The surface covered by this antibody Fv lay on an HTH iclR-type domain-containing protein from Chloroflexota. It ran from the end of a helix, through a polar loop and across neighbouring strands, where aromatic and aliphatic side chains stood among charged ones.

Target sequence: MGRKQDDRRLDEILAAILRQSEQKAGSIATQLGLDDKTIQRALVQLEDRGDLLFQDDKGRLSWFGQRK

Starting Fv: VH: EVQLVQSGAEVKKPGSSVKVSCKASGGTFRNYAYSWVRQAPGQGLEWMGVIVPVFDTTNYAQKFQGRVTITADESTSTAYMELSSLRSEDTAVYYCARSRSPPFALKSWGQGTLVTVSS VL: NFMLTQPHSVSESPGKTVTISCTRSSGSIGTAIVQWYQQRPGSAPTTVIYEGSKRPSGVPDRFSGSIDSSSNSASLTISGLKTEDEADYYCQSLDVDTSYQVFGGGTKLTVL

Here is the predicted structure of the unmutated complex.
Amino acid sequence: MGRKQDDRRLDEILAAILRQSEQKAGSIATQLGLDDKTIQRALVQLEDRGDLLFQDDKGRLSWFGQRK
Amino acid sequence: EVQLVQSGAEVKKPGSSVKVSCKASGGTFRNYAYSWVRQAPGQGLEWMGVIVPVFDTTNYAQKFQGRVTITADESTSTAYMELSSLRSEDTAVYYCARSRSPPFALKSWGQGTLVTVSS
Amino acid sequence: NFMLTQPHSVSESPGKTVTISCTRSSGSIGTAIVQWYQQRPGSAPTTVIYEGSKRPSGVPDRFSGSIDSSSNSASLTISGLKTEDEADYYCQSLDVDTSYQVFGGGTKLTVL
């Protein structure tokens, strides 16, 4: 149950990243009703899962696919 | 202003290889995704693959796996697509195109490179 | 893996409205953004709709994009048709599972 719910949250955050270009982590957190600590942990967990996330010098997130 | 300038047209024999270049201007080269899309005469657009220089990753359409190699040279801001074991059905216009990242629109397109494969 | 299916051709008179459909074969159309490209004869494609319904600078507001979940499709709508709109139109979306770009088969728009 915990792993399944964690994956659902990560998938939801990834979907938000994929839906609109150049969003910041804080903007995504607001969209999903998450606090800053939760979104930052989730971004780390997405990278651990193999999602290639790039954050530019303005803090904007992009997804560049999955590590093979 | 973003421009993608491709190398010139080529005539190739079956069984040979072709390498098309795509020089990018505007923005920081490594921060974008560079896709290759081809179009056979009278046909639709066909995605071949993508390179993401910041992660040094490539992803190829299954149809071209084993025949296509996409590379990038950051020092010249140039992406390359090499297609080997050419056949007559590989005759097409080959486009490079740039997106912010793979999920998003290919907002900049090169002028296209005609590759003709004939005996 | 999914396909995006477009009508092969559509035609309509100047000043009228045309809608070009783009139907996704499996999985939800809303899973990823749908883009639309215009290609005039002899030219590279250009973007007319991105990120669902946005228009790049220079694209007239008579071009609009929409999603219909019930038919699992996206649509490009062109109102006030002009002869310069005569072109091929392609929809495109990402297959998130494979990270492949998927193009529709293309639609030839004729303005009679």
């Amino acid at each position: 149950m915990g792993r399944k719910q964690d994956d659902r949250r990560l998938d939801e955050i990834l979907a938000a990243i994929l839906r609109q270009s150049e969003q910041k982590a804080g903007s995504i957190a607001t969209q999903l009703g998450l606090d800053d600590k939760t979104i930052q942990r989730a971004l780390v967990q997405l990278e651990d899962r193999g999602d290639l996330l790039f954050q530019d010098d303005k803090g904007r997130l992009s997804w560049f696919g999955q590590r093979k | 202003e973003v421009q993608l300038v491709q190398s010139g047209a080529e005539v190739k024999k079956p069984g040979s290889s072709v390498k098309v270049s795509c020089k990018a201007s505007g923005g920081t080269f490594r921060n974008y995704a560079y896709s290759w899309v081809r179009q056979a005469p009278g046909q639709g657009l066909e995605w071949m693959g993508v390179i993401v220089p910041v992660f040094d990753t490539t992803n190829y359409a299954q149809k071209f796996q084993g025949r296509v190699t996409i590379t990038a040279d950051e020092s010249t801001s140039t992406a390359y697509m090499e297609l080997s074991s050419l056949r007559s059905e590989d005759t097409a216009v080959y486009y490079c195109a740039r997106s912010r990242s793979p999920p998003f629109a290919l907002k900049s397109w090169g002028q296209g490179t005609l590759v003709t494969v004939s005996s | 893996n999914f396909m995006l299916t477009q009508p092969h051709s559509v035609s309509e008179s100047p000043g009228k409205t045309v809608t070009i459909s783009c139907t996704r074969s499996s999985g939800s159309i809303g899973t990823a953004i749908v883009q639309w490209y215009q290609q005039r004869p002899g030219s590279a494609p250009t973007t007319v709709i991105y990120e669902g319904s946005k228009r790049p600078s220079g694209v007239p507001d008579r071009f609009s994009g929409s999603i219909d979940s019930s038919s699992n499709s996206a649509s490009l709508t062109i109102s006030g048709l002009k002869t310069e709109d005569e072109a091929d139109y392609y929809c495109q979306s990402l297959d998130v599972d494979t990270s492949y770009q998927v193009f529709g088969g293309g639609t030839k728009l004729t303005v009679l």

The complexes were computed, as was the effect of each substitution on binding; nothing was measured. Binder residues are marked HC (heavy chain) or LC (light chain), and unmarked residues belong to the target. Numbering runs sequentially along each chain and follows no antibody scheme. The starting Fv, which could not be placed reliably on the target, served as the first reference, the design from which candidates were made and against which they were judged.

HC F104S, in CDR-H3, left predicted affinity about where it was. The small hydroxyl side chain that replaced the phenyl ring only grazed Ser21 in the target's loop, and the reference offered no dependable contacts for comparison. The substitution was not kept.

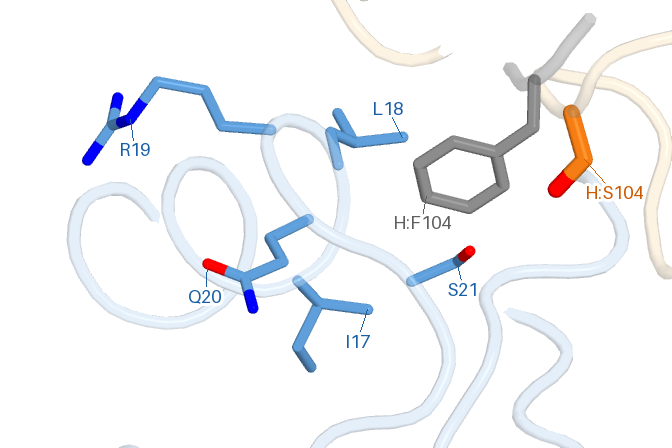
HC F104S beside target residues Ile17 to Ser21, with the old side chain in gray, the new one in orange and the target's residues in blue. Only one of the repeated predictions is pictured each time, with dashes for its possible hydrogen bonds; the text follows the consensus of the predictions, so the two can differ.

Pairing HC F104M with LC L94I, in CDR-L3, made no appreciable difference to predicted binding. A flexible thioether replaced the ring and a β-branched isomer replaced leucine, so both sites stayed hydrophobic. The placement of the Fv remained uncertain, and the starting design stayed the reference.

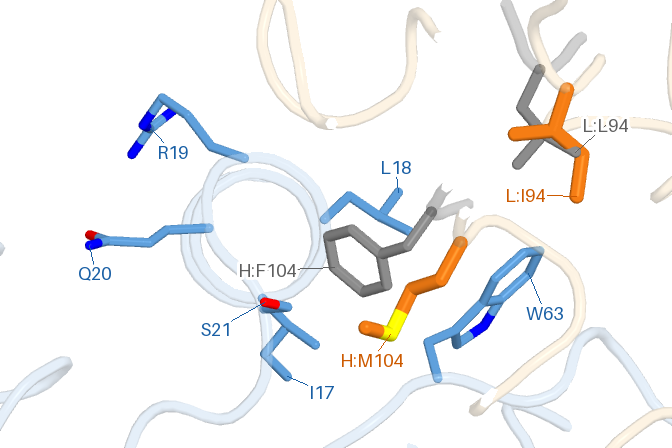
HC F104M/LC L94I, shown with target residues Ile17 to Ser21 and Trp63.

The candidate HC F104E/LC A32I brought a predicted gain. The Fv now took up a defined position, in which HC Glu104 lay against Ser21 and hydrogen-bonded to Ser62, while LC Ile32, in CDR-L1, rested on Leu18 of the helix. A carboxylate can accept hydrogen bonds from serine, and isoleucine offers leucine more nonpolar surface than alanine does. Either match may have outweighed the nearness of HC Glu104 to the similarly charged Glu22, but their contributions could not be separated. Both substitutions entered the new reference.

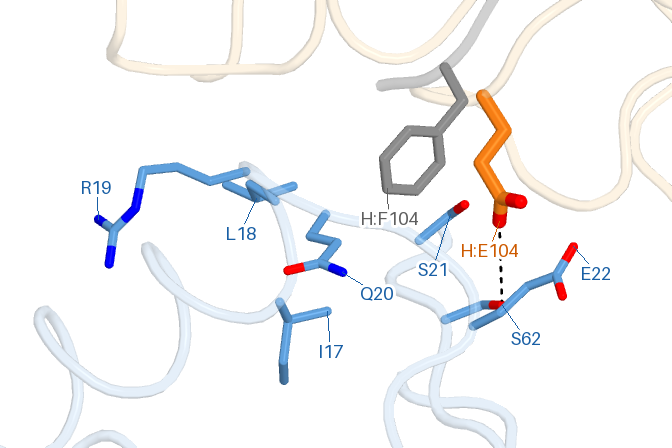
HC F104E among target residues Ile17 to Glu22 and Ser62.

With HC F55W/LC V96W, predicted affinity was far lower. In the reference, HC Phe55 of CDR-H2 nestled against Leu52, Phe54 and Phe64 on the strands, and LC Val96 of CDR-L3 met Leu18. With the two tryptophans, no reliable binding mode remained. One or both indoles were probably too large for hydrophobic sites that were already occupied, and the pair was discarded.

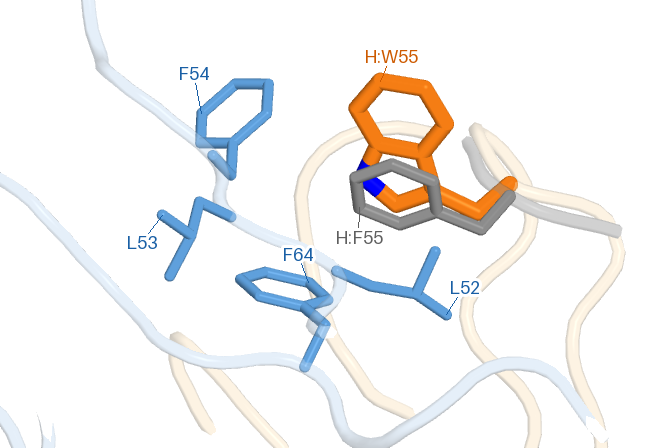
HC F55W, laid onto the earlier design's pose, with target residues Leu52, Leu53, Phe54 and Phe64.

LC S99E, in CDR-L3, was expected to help. Serine had only skimmed Trp63, Gly65 and Gln66, whereas glutamate lay against Trp63 and Gly65 and formed a hydrogen bond to the backbone of Gln66. The benefit plausibly came from reach, with the methylene groups supplying packing surface and carrying an acceptor out to the target's main chain. This candidate became the reference.

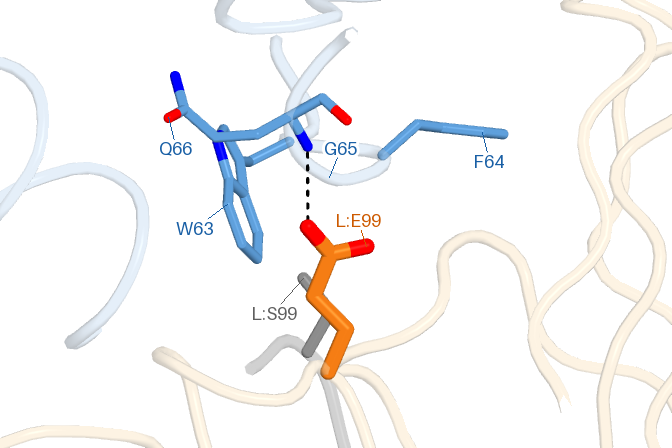
LC S99E beside target residues Trp63 to Gln66.

At the same position, LC E99F produced a large predicted loss. Phenylalanine kept the contacts with Trp63 and Gly65 and added Phe64, but it could not make the hydrogen bond to Gln66. Together with the serine result, this suggested that the site rewarded length combined with a polar tip, for which extra nonpolar contact was no replacement. LC Glu99 was retained.

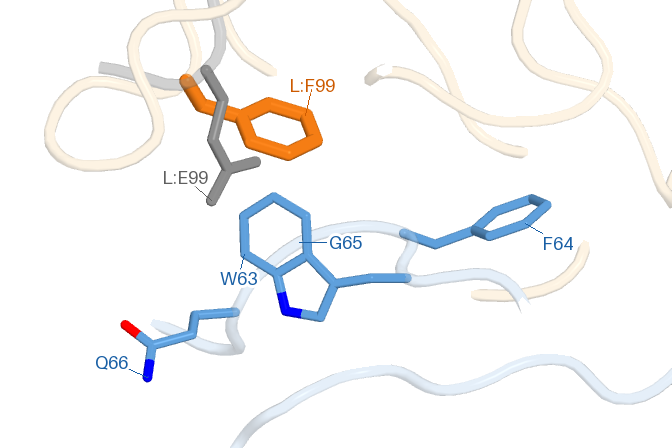
LC E99F beside target residues Trp63 to Gln66.

LC G52F, in CDR-L2, raised predicted affinity. Glycine had made no persistent contact with the target, and the new ring merely brushed Arg19. Elsewhere, HC Glu104 lost its hydrogen bond to Ser62. These contacts did not explain the gain, although an effect on the shape of the loop was conceivable. The substitution was carried forward into the reference.

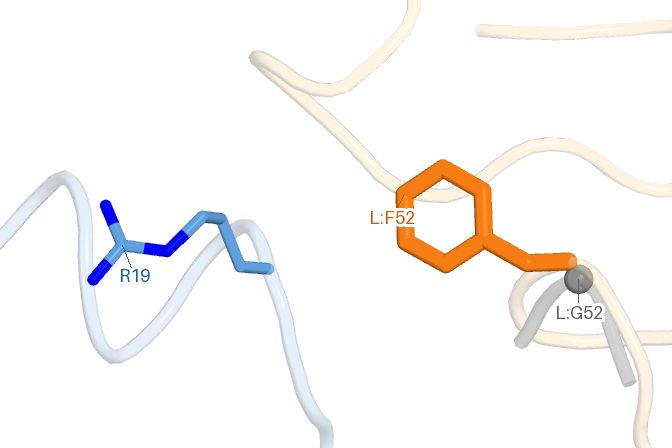
LC G52F and target residue Arg19.

HC T58A, in CDR-H2, was neutral for predicted binding. Threonine had made a glancing contact with Lys68, which disappeared with alanine. The hydroxyl and methyl groups apparently contributed little at this edge of the interface, and the reference was left unchanged.

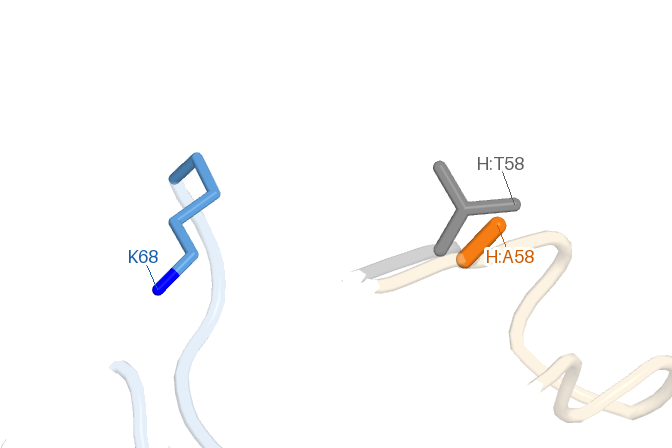
HC T58A and target residue Lys68.

The double substitution HC R100F/LC I33V was expected to hurt. HC Arg100, in CDR-H3, had formed salt bridges with Glu22 and Asp56, despite the nearby positive charge of Arg60. Phenylalanine gave these up for faint contact with Arg60 and Phe64. In CDR-L1, LC Val33 preserved both the main-chain hydrogen bond to Leu18 and the packing against Arg19 that isoleucine had provided.

The missing salt bridges were therefore the likelier cause, although neither substitution was tested alone and other contacts shifted as well. LC Leu94 came away from Trp63, LC Glu51 and LC Phe52 settled against Gln20 and Arg19 respectively, and HC Glu104 moved clear of Glu22 and regained its bond to Ser62. The candidate was set aside.

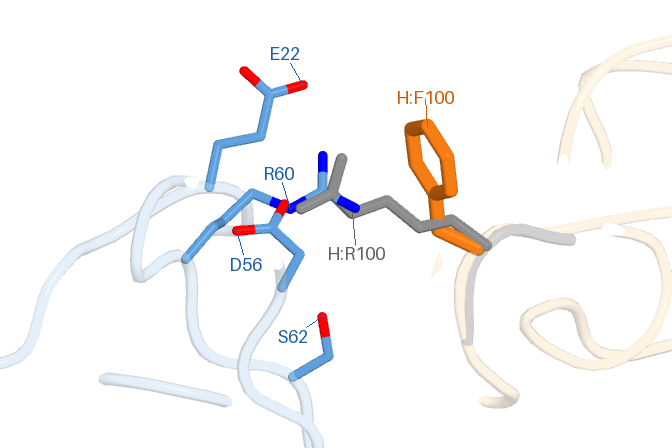
HC R100F among target residues Glu22, Asp56, Arg60 and Ser62.

For HC V52W/HC E104V, the predicted loss was large. HC Val52, in CDR-H2, had rested on Phe64 and HC Glu104 on Ser21, but the altered Fv could no longer be positioned with confidence. Crowding at Phe64, removal of a polar partner for the loop, or both could have been responsible. Neither substitution was kept.

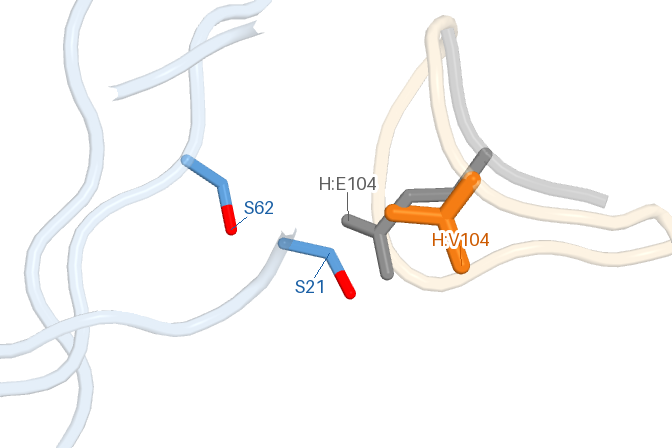
HC E104V with target residues Ser21 and Ser62.

LC F52E lowered predicted affinity sharply. Like the phenylalanine before it, glutamate made only marginal contact with Arg19, and no salt bridge formed despite the opposite charges. LC Ile33 gained packing against Leu18, so the contacts gave no clear account of the loss. A second carboxylate next to LC Glu51 may have been unfavourable, and the reference kept LC Phe52.

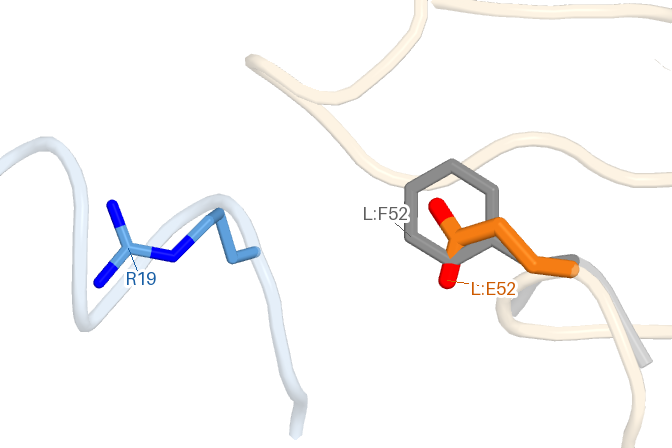
LC F52E and target residue Arg19.

After HC Y32F, in CDR-H1, predicted affinity was essentially the same. Removing the hydroxyl ended a slight contact with Phe64, while LC Glu99 acquired a salt bridge with Lys68. These changes were presumably either minor or offsetting, and the substitution was not adopted.

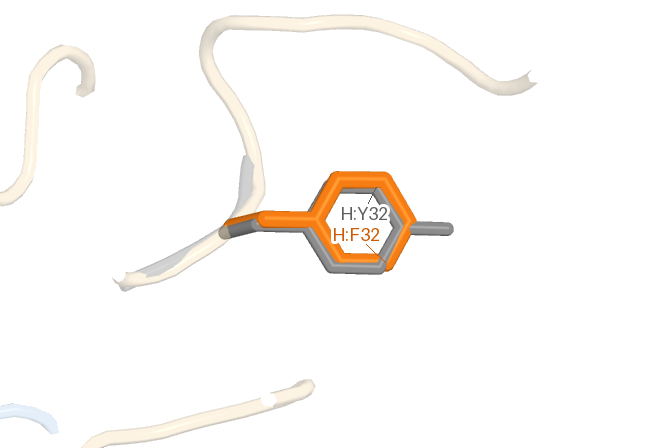
HC Y32F, with no target residue close enough to be drawn.

HC F55I led to a predicted loss. Isoleucine still reached Leu52 and Phe64 but lacked the ring's contact with Phe54, and new packing between LC Glu51 and Gln20 did not make up the difference. Hydrophobicity alone thus seemed insufficient here, perhaps because the breadth of a phenyl ring was needed to span the patch. HC Phe55 stayed.

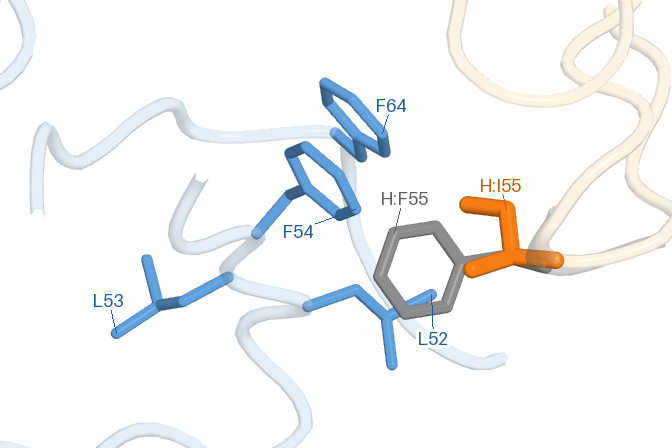
HC F55I with target residues Leu52, Leu53, Phe54 and Phe64.

LC K54Q, in CDR-L2, was expected neither to help nor to hurt. Lysine had lightly touched Gln20, and glutamine found no lasting partner on the target. The positive charge appeared dispensable at this peripheral site, and the reference stood.

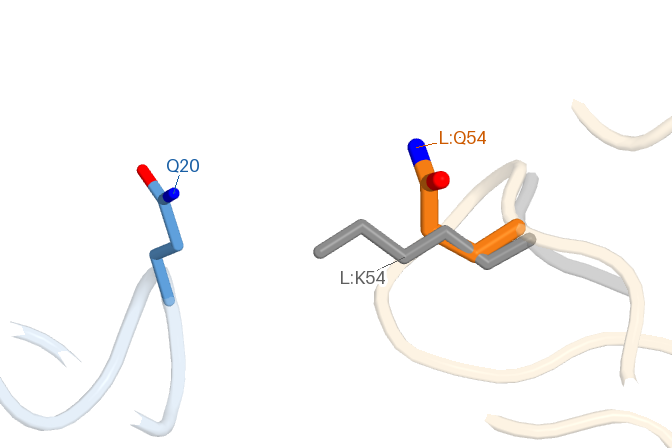
LC K54Q and target residue Gln20.

With HC S101D, in CDR-H3, predicted affinity fell. Aspartate kept serine's contact with Phe64, added one with Ser62 and hydrogen-bonded to the backbone of Trp63. LC Ile33 also gained packing against Leu18, Gln20 and Ser21, but HC Phe55 parted from Phe54. That separation, or the cost of stripping water from a carboxylate beside aromatic residues, may have outweighed the added contacts. Serine was retained.

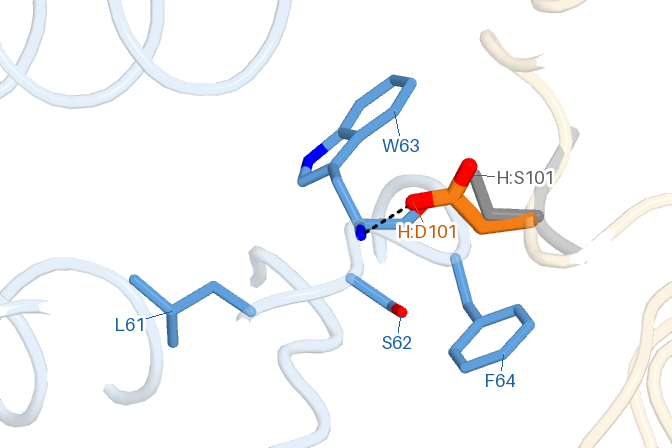
HC S101D beside target residues Leu61 to Phe64.

The best design overall carried HC F104E and LC A32I/G52F/S99E. Its predicted affinity was far higher than that of the starting Fv, although the modelled interface was only moderately certain.

Final Fv: VH: EVQLVQSGAEVKKPGSSVKVSCKASGGTFRNYAYSWVRQAPGQGLEWMGVIVPVFDTTNYAQKFQGRVTITADESTSTAYMELSSLRSEDTAVYYCARSRSPPEALKSWGQGTLVTVSS VL: NFMLTQPHSVSESPGKTVTISCTRSSGSIGTIIVQWYQQRPGSAPTTVIYEFSKRPSGVPDRFSGSIDSSSNSASLTISGLKTEDEADYYCQSLDVDTEYQVFGGGTKLTVL

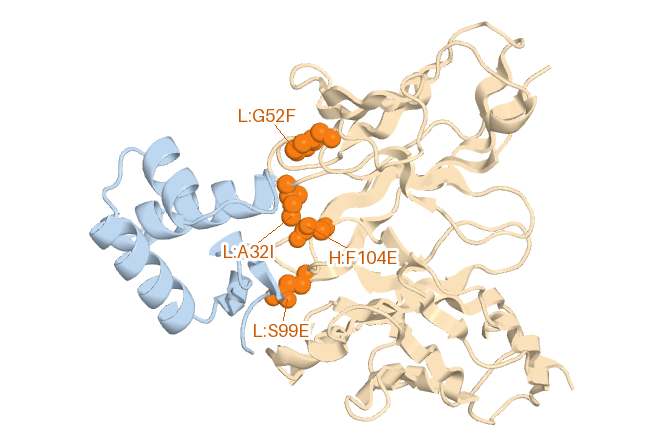
The whole final complex, with the target in pale blue, the binder in pale orange and the side chains that differ from the start as orange spheres.

Taken together, the predictions favoured a binder that covered two hydrophobic areas with side chains of fitting size. On the strands, HC Phe55 spanned Leu52, Phe54 and Phe64, while HC Val52, HC Val54, HC Ser101 and HC Pro102 gathered around Phe64. Leu18 and Trp63 formed the other area, met by compact nonpolar residues: HC Pro103, LC Ile32, LC Leu94 and LC Val96.

Around these areas, the preferred polar groups had specific partners. A glutamate at LC 99 reached the backbone of Gln66, and an arginine at HC 100 paired with Glu22 and Asp56. LC Glu51, which was never varied, hydrogen-bonded to Ser21, and the main chain of LC 33 bonded to that of Leu18 with either isoleucine or valine in place. Glutamate at HC 104 and isoleucine at LC 32 were supported only as a pair, and phenylalanine was preferred at LC 52 for reasons the contacts left open. The peripheral positions HC 32, HC 58 and LC 54 tolerated the modest changes tried.

The predictions disfavoured isoleucine in place of the ring at HC 55, phenylalanine at LC 99, and acidic side chains at LC 52 or HC 101. On the less direct evidence of paired substitutions, they also argued against putting tryptophan into the occupied hydrophobic sites and against exchanging the charged residues of CDR-H3 for nonpolar ones.